A binder for this site on the DUF4326 domain-containing protein from Pedobacter sp. BS3 faces mixed chemistry. The surface is mostly helical, with aromatic and aliphatic side chains that favor burial beside charged ones that need water or a polar partner.

Target sequence: MLPAAIPVRVQRKRVKGWKIPENTVYVGRGSRWGNPFRVIQYSDKKWAIKTDGSDKCSEILTKHCHAVYDTKQEAVIDAIKCYGFWLLPYSHKEGSMMDFYQSMVVMDDALLSLKGKHLACWCGLDEQCHADLLLKLVNG

Starting minibinder, 94 residues: SEEELREVAEEIKKAVKEAKGDEEALEKALEKIFEELFRKGLGRIMLPVVKELEKEPPEIRGRIPVIGRVFKRVYKRRRSRRIDRIVDGEEEEQ

Here is the predicted structure of the unmutated complex.
């Protein structure tokens, strides 16, 4: 048996007949791995990050992101950083430390399920993407 | 492993006893323990470690909140640093 290929990012294409390759997990919008921090252009030369409005995403956005960005690249970088924090166990006001420990283990196991697999999303391969973060977090 | 669980539990108990009620000293010792724990990829064993510590006398059991607080702080700090390294890479001045 040949050794497994080095895990890489795969761009999902909008063409008829495109199928997800073998040993590949879709991590884009709609999957459990989708990035809830969406970059939008809200005016000429101004960018922002939108979320689903959940408490978890709102707390992360307020703590780590700017209200407005002068470039798309800055917004994308911060959206990916926020995604990284979003992967952490969420524990607010009434969460116990035992819930935190258990959530950490669950997340670590979920991330381990991605180890050694290619990760597919819609982003172009020349763009920074949350899948790049996932690849490095799980493969090292 | 059960051996690693036992070793971590003993290190924590030793740190609690050596701190002699000095919470700041305890936090410093715990930070060192948890930094090493995460470096070895062993963060996941803290759930069973804490369950074992719950069986201990009040001197140890009473410190479980501090233990948890420091563990969470080290975990979040390490994750934040790793995310920054991955996203920004090794920063190069322009």
């Amino acid at each position: 048996m040949l050794p497994a290929a080095i895990p890489v990012r795969v761009q999902r294409k909008r063409v008829k007949g495109w199928k997800i390759p073998e040993n590949t997990v879709y991590v884009g919008r709609g999957s459990r791995w989708g990035n809830p921090f969406r970059v939008i252009q809200y005016s000429d030369k101004k960018w922002a990050i939108k979320t689903d409005g959940s408490d978890k995403c709102s707390e992360i956005l307020t703590k780590h992101c700017h209200a407005v960005y002068d470039t798309k690249q800055e917004a994308v970088i911060d959206a990916i950083k926020c995604y990284g924090f979003w992967l952490l166990p969420y524990s607010h006001k009434e969460g116990s430390m035992m819930d935190f420990y258990q959530s950490m283990v669950v997340m670590d196991d979920a991330l381990l399920s991605l180890k050694g697999k290619h990760l597919a999303c819609w982003c172009g391969l020349d763009e920074q993407c949350h899948a790049d973060l996932l690849l490095k977090l799980v493969n090292g | 492993s059960e051996e690693e669980l036992r070793e971590v539990a003993e290190e924590i108990k030793k740190a609690v006893k050596e701190a002699k009620g000095d919470e700041e000293a305890l936090e410093k010792a715990l930070e060192k323990i948890f930094e090493e724990l995460f470096r070895k990829g062993l963060g996941r064993i803290m759930l069973p470690v804490v369950k074992e510590l719950e069986k201990e006398p009040p001197e140890i059991r009473g410190r479980i909140p501090v233990i948890g607080r420091v563990f969470k702080r080290v975990y979040k700090r390490r994750r934040s640093r790793r995310i920054d390294r991955i996203v920004d890479g090794e920063e190069e001045e322009q």

Every structure and effect on binding described here comes from computation, not measurement. Each mutant is made from the best design so far, and its changes carry forward only if it ranks better.

## Mutant 1

What does I to N at binder position 86 do?

It is predicted to destabilize the complex greatly. On helix 4, binder I86 lies against target L133, K136 and L137. Asparagine may suit this largely nonpolar patch poorly, but the mutant cannot be placed reliably, so its contacts are unknown.

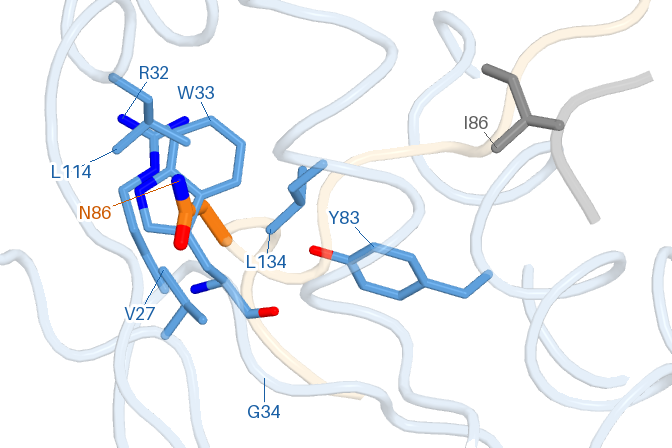
I to N at position 86, overlaid on the earlier pose, with the old side chain gray, the new one orange and target residues including W33, Y83 and L134 blue. Only one of the repeated predictions is pictured each time, with dashes for its possible hydrogen bonds; the text counts only contacts that most of the models share.

## Mutant 2

How does R to L at position 44 fare?

It ranks worse. Binder R44, on helix 3, touches target V105 and forms a salt bridge with target D109. Leucine instead meets target M104 and makes a backbone hydrogen bond to target Y101, which apparently cannot make up for the charge pair.

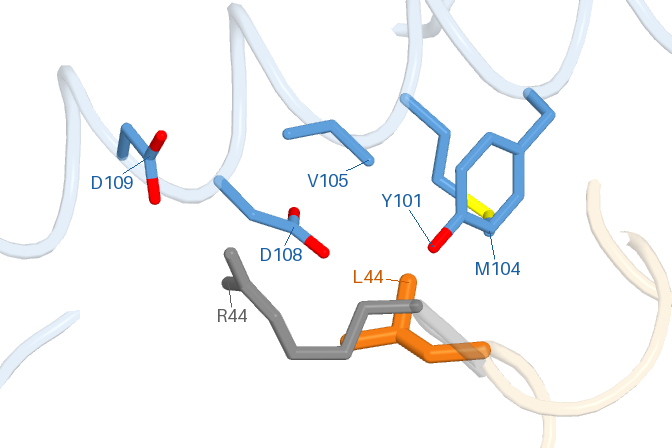
R to L at position 44, with target Y101, M104, V105 and D109.

## Mutant 3

What follows from V to Y at position 87?

The ranking hardly moves. On helix 4, valine contacts target I77 and K81, while tyrosine reaches I80, K81 and L133. Binder D84 loses its salt bridge to target K81, so gains and losses may cancel.

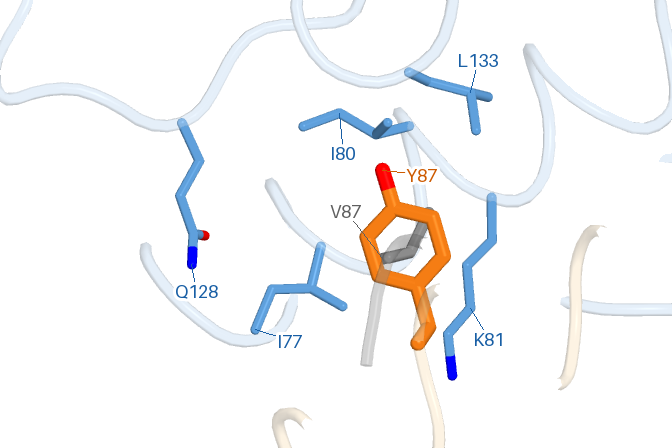
V to Y at position 87, with target I77, I80, K81 and L133.

## Mutant 4

What happens with L to F at position 47 plus D to Y at position 84?

The pair comes out about level. On helix 3, phenylalanine keeps leucine's partners, target M98 and Y101. On helix 4, tyrosine trades a salt bridge with target K81 for packing against K81 and F85. Neither change is tested alone.

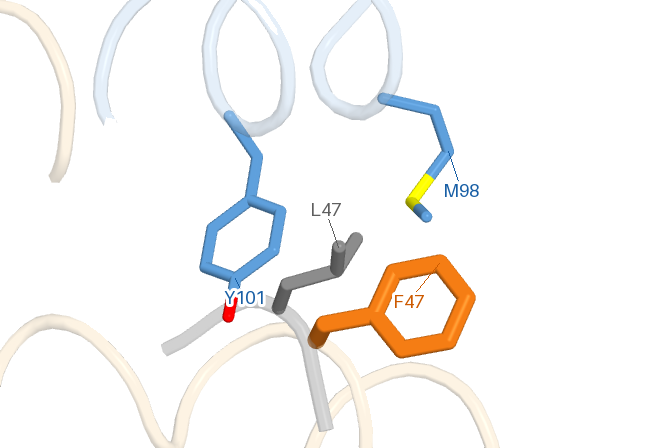
L to F at position 47, with target M98 and Y101.

## Mutant 5

How do E to F at position 54 and Y to W at position 75 fare together?

The predicted effect is negative. Binder E54, on helix 3, only grazes target M98, and phenylalanine finds no lasting partner. On helix 4, tryptophan retains tyrosine's contacts with target L88, P89, F100 and M104. Packing also shifts elsewhere, and neither change can be blamed individually.

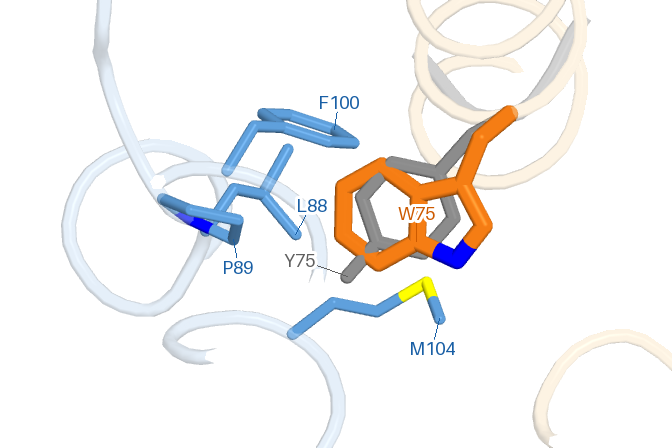
Y to W at position 75, with target L88, P89, F100 and M104.

## Mutant 6

What comes of G to D at position 68 with I to Q at position 86?

The predicted effect is neutral. On helix 4, glycine scarcely reaches target M97 and Y101, whereas aspartate contacts both and hydrogen-bonds to Y101. Glutamine loses target L133 and L137 but keeps K136, adding a backbone hydrogen bond. One change may offset the other.

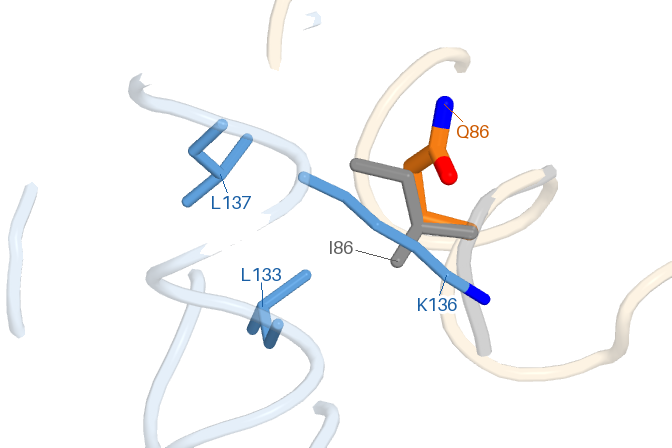
I to Q at position 86, with target L133, K136 and L137.

## Mutant 7

Where does I to K at position 86 rank?

It comes out far behind in the prediction, with no dependable bound arrangement. Isoleucine's place beside target L133, K136 and L137 plausibly disfavors a positive charge, which would face two leucines and another lysine.

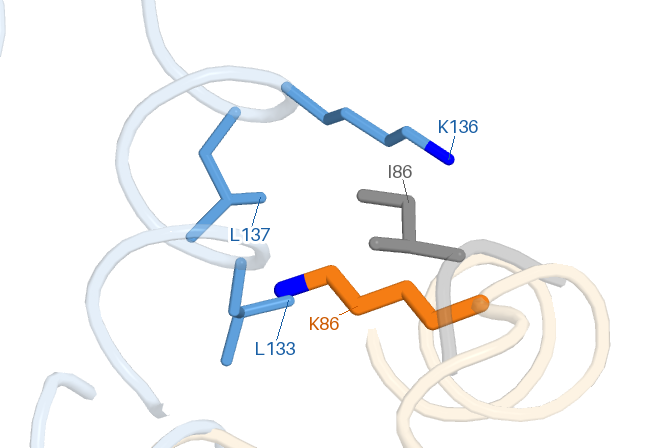
I to K at position 86, overlaid on the earlier pose, with target L133, K136 and L137.

## Mutant 8

What does R to I at position 82 do?

It ranks about the same. Binder R82, on helix 4, rests on target L137 and hydrogen-bonds to the backbone of target K136 and L137. Isoleucine merely brushes L137, suggesting that those bonds contribute little.

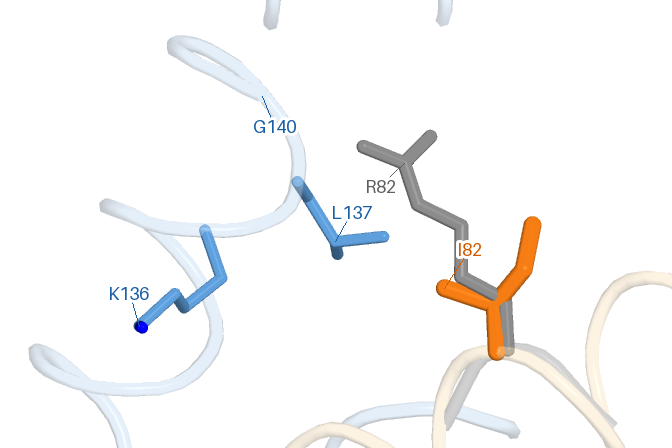
R to I at position 82, with target K136, L137 and G140.

## Mutant 9

How does F to V at position 71 fare?

It is predicted to destabilize the complex. The ring of binder F71, on helix 4, nestles against target F100, Y101 and M104. Valine only skims target M97 and seems too short to fill that hydrophobic space.

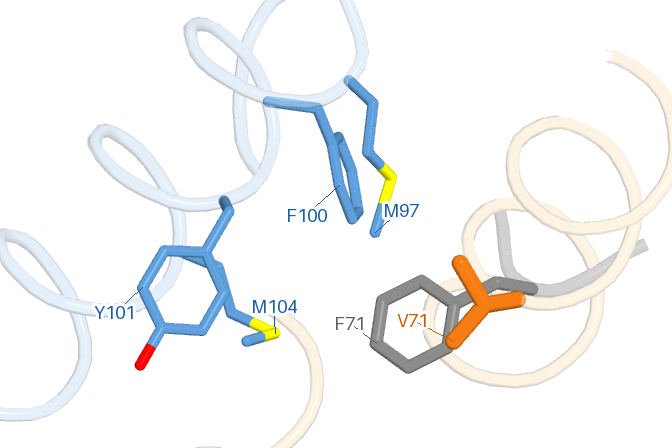
F to V at position 71, with target M97, F100, Y101 and M104.

## Mutant 10

What follows from G to Q at position 68?

The prediction is essentially unchanged. Glutamine replaces glycine's faint contacts with packing against target M97 and a hydrogen bond to target Y101. However, binder V50 loses target Y101 and binder K51 loses target M98, perhaps cancelling the gain.

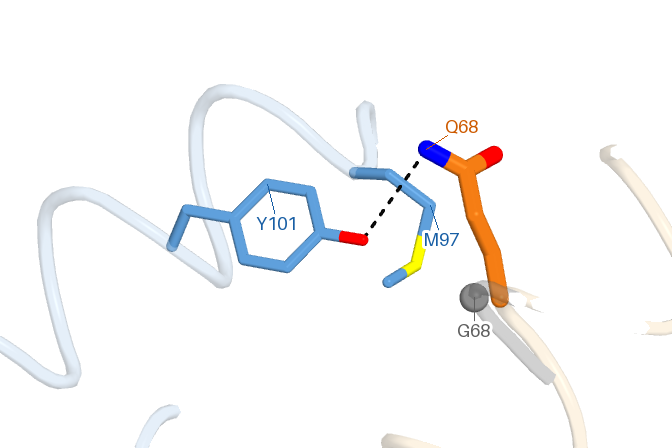
G to Q at position 68, with target M97 and Y101.

## Mutant 11

What happens with R to K at position 79 plus S to T at position 80?

The pair ranks better, and both changes carry forward. These helix 4 positions keep their respective partners, target L88 and F85. The contacts do not explain the gain, and neither change can claim it alone.

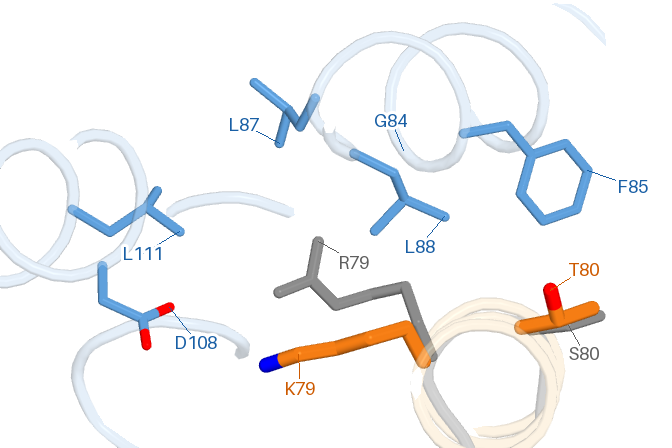
R to K at position 79 and S to T at position 80, with target residues including F85 and L88.

## Mutant 12

Where does R to Y at position 44 rank?

It falls behind the best design so far. Tyrosine makes a backbone hydrogen bond to target Y101 but gives up target V105 and D109. Leucine loses the same partners, suggesting that arginine's reach and charge matter here.

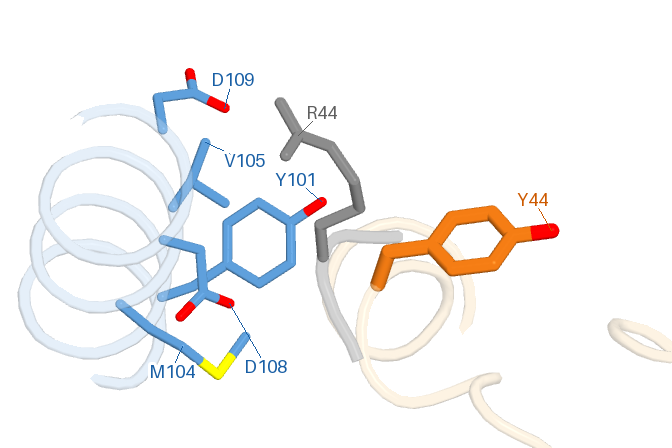
R to Y at position 44, with target Y101, V105 and D109.

## Mutant 13

What does G to H at position 68 do?

It is predicted to stabilize the complex and is kept. Where glycine offers almost nothing, histidine lies against target M97, F100 and Y101 and hydrogen-bonds to Y101. Aspartate and glutamine also make that bond, so the ring's fit may be the difference.

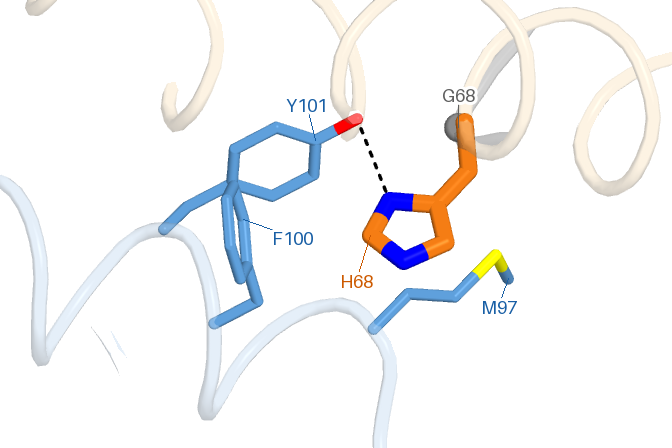
G to H at position 68, with target M97, F100 and Y101.

## Mutant 14

How does D to S at position 88 fare?

It comes out roughly even. Binder D88, on helix 4, forms a salt bridge with target K81, while serine has no persistent contact. Binder D84 also pairs with that lysine, which may make this bridge dispensable.

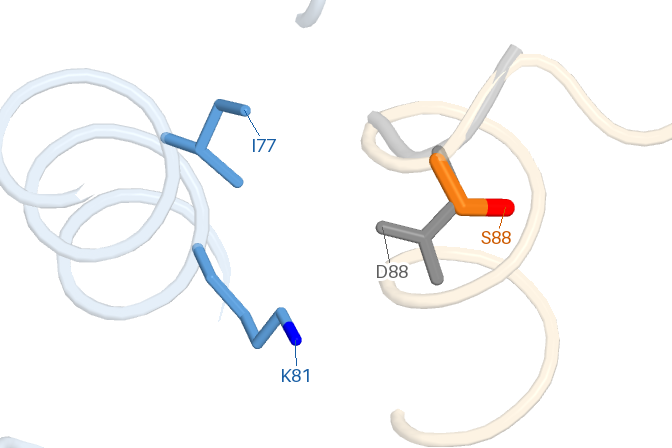
D to S at position 88, with target I77 and K81.

## Mutant 15

What comes of K to E at position 72?

The predicted effect is negligible. Both side chains lean from helix 4 onto target F100, and glutamate adds a hydrogen bond to target S91. The sign of the charge appears unimportant here.

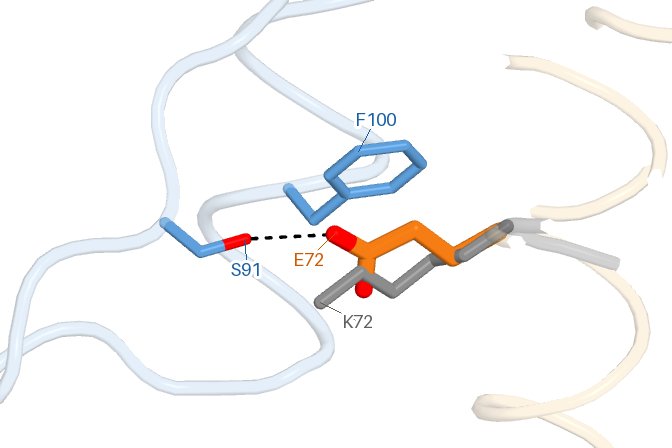
K to E at position 72, with target S91 and F100.

## Mutant 16

Where does T to V at position 80 rank?

It sits about level with the best design so far. The two similarly shaped side chains both contact target F85, suggesting that threonine's hydroxyl is not essential.

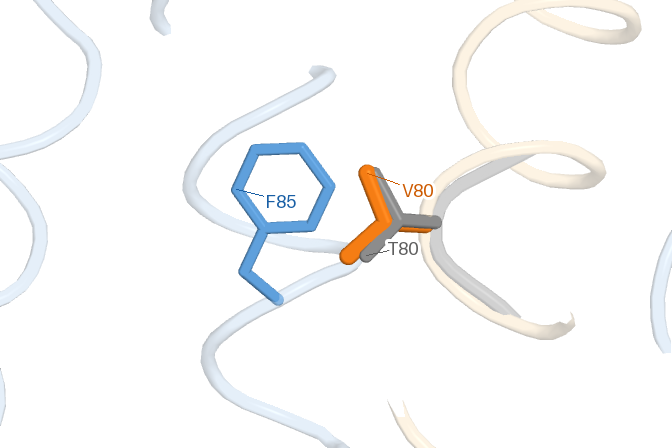
T to V at position 80, with target F85.

## Mutant 17

What follows from I to L at position 64?

It comes out ahead in the prediction and carries forward. Binder I64, on helix 4, touches target M97, whereas leucine has no consistent target partner. The contacts leave this gain unexplained.

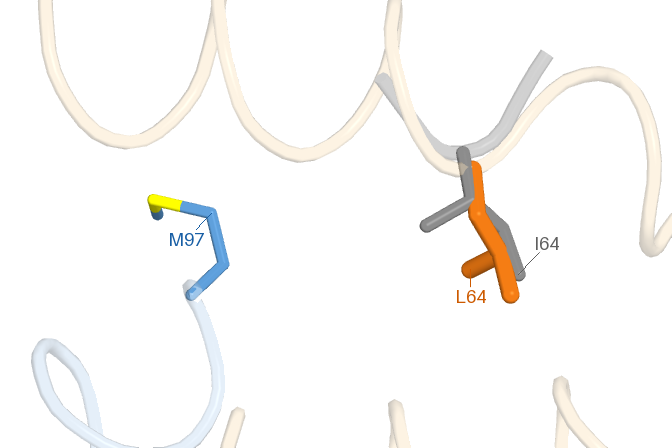
I to L at position 64, with target M97.

## Mutant 18

How does V to F at position 87 fare?

The predicted effect is negative. Phenylalanine keeps valine's contacts with target I77, I80 and K81 and adds L133, but binder I83 loses target L88. Size alone cannot explain the result, since tyrosine is tolerated here in an earlier design.

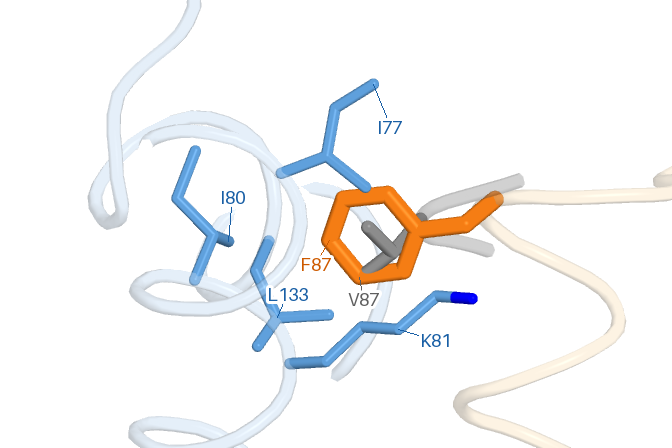
V to F at position 87, with target I77, I80, K81 and L133.

## Mutant 19

What does R to L at position 82 do?

The ranking holds about steady. Leucine stays against target L137 but lacks arginine's hydrogen bond to the backbone of target K136. As with isoleucine, that bond appears expendable.

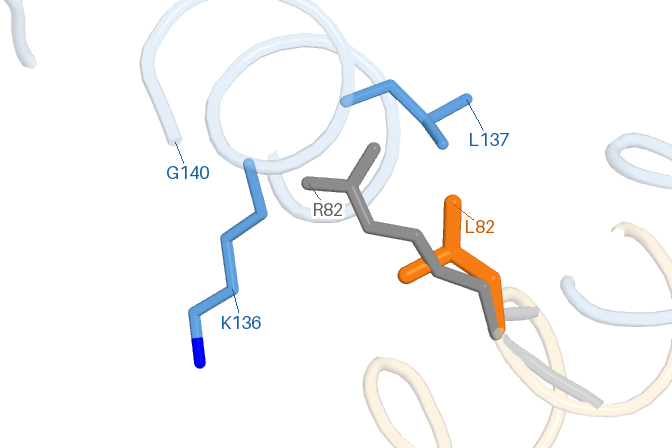
R to L at position 82, with target K136, L137 and G140.

## The best design

The overall best ranks far better than the start. It combines I to L at position 64, G to H at position 68, R to K at position 79 and S to T at position 80.

Final sequence: SEEELREVAEEIKKAVKEAKGDEEALEKALEKIFEELFRKGLGRIMLPVVKELEKEPPEIRGRLPVIHRVFKRVYKRRKTRRIDRIVDGEEEEQ

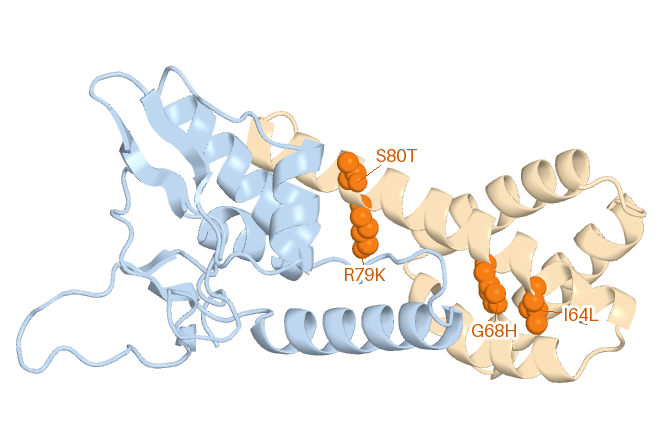
The final complex, with the target pale blue, the binder pale orange and side chains that differ from the start as orange spheres.

## What this target wants

The predictions favor rings against the target patch of M97, F100, Y101 and M104, supplied by binder F71 and the hydrogen-bonding H68. Binder Y75 extends this packing to target L88 and P89. They also favor arginine at binder position 44, paired with target D109, and isoleucine at 86, against target L133 and L137. Valine suffices at 87, while binder L64 and the K79 and T80 pair are preferred for unclear reasons.

Binder positions 72, 82 and 88 tolerate the replacements tried. The predictions disfavor leucine or tyrosine at 44, valine at 71, phenylalanine at 87, the combination of F54 and W75, and above all asparagine or lysine at 86.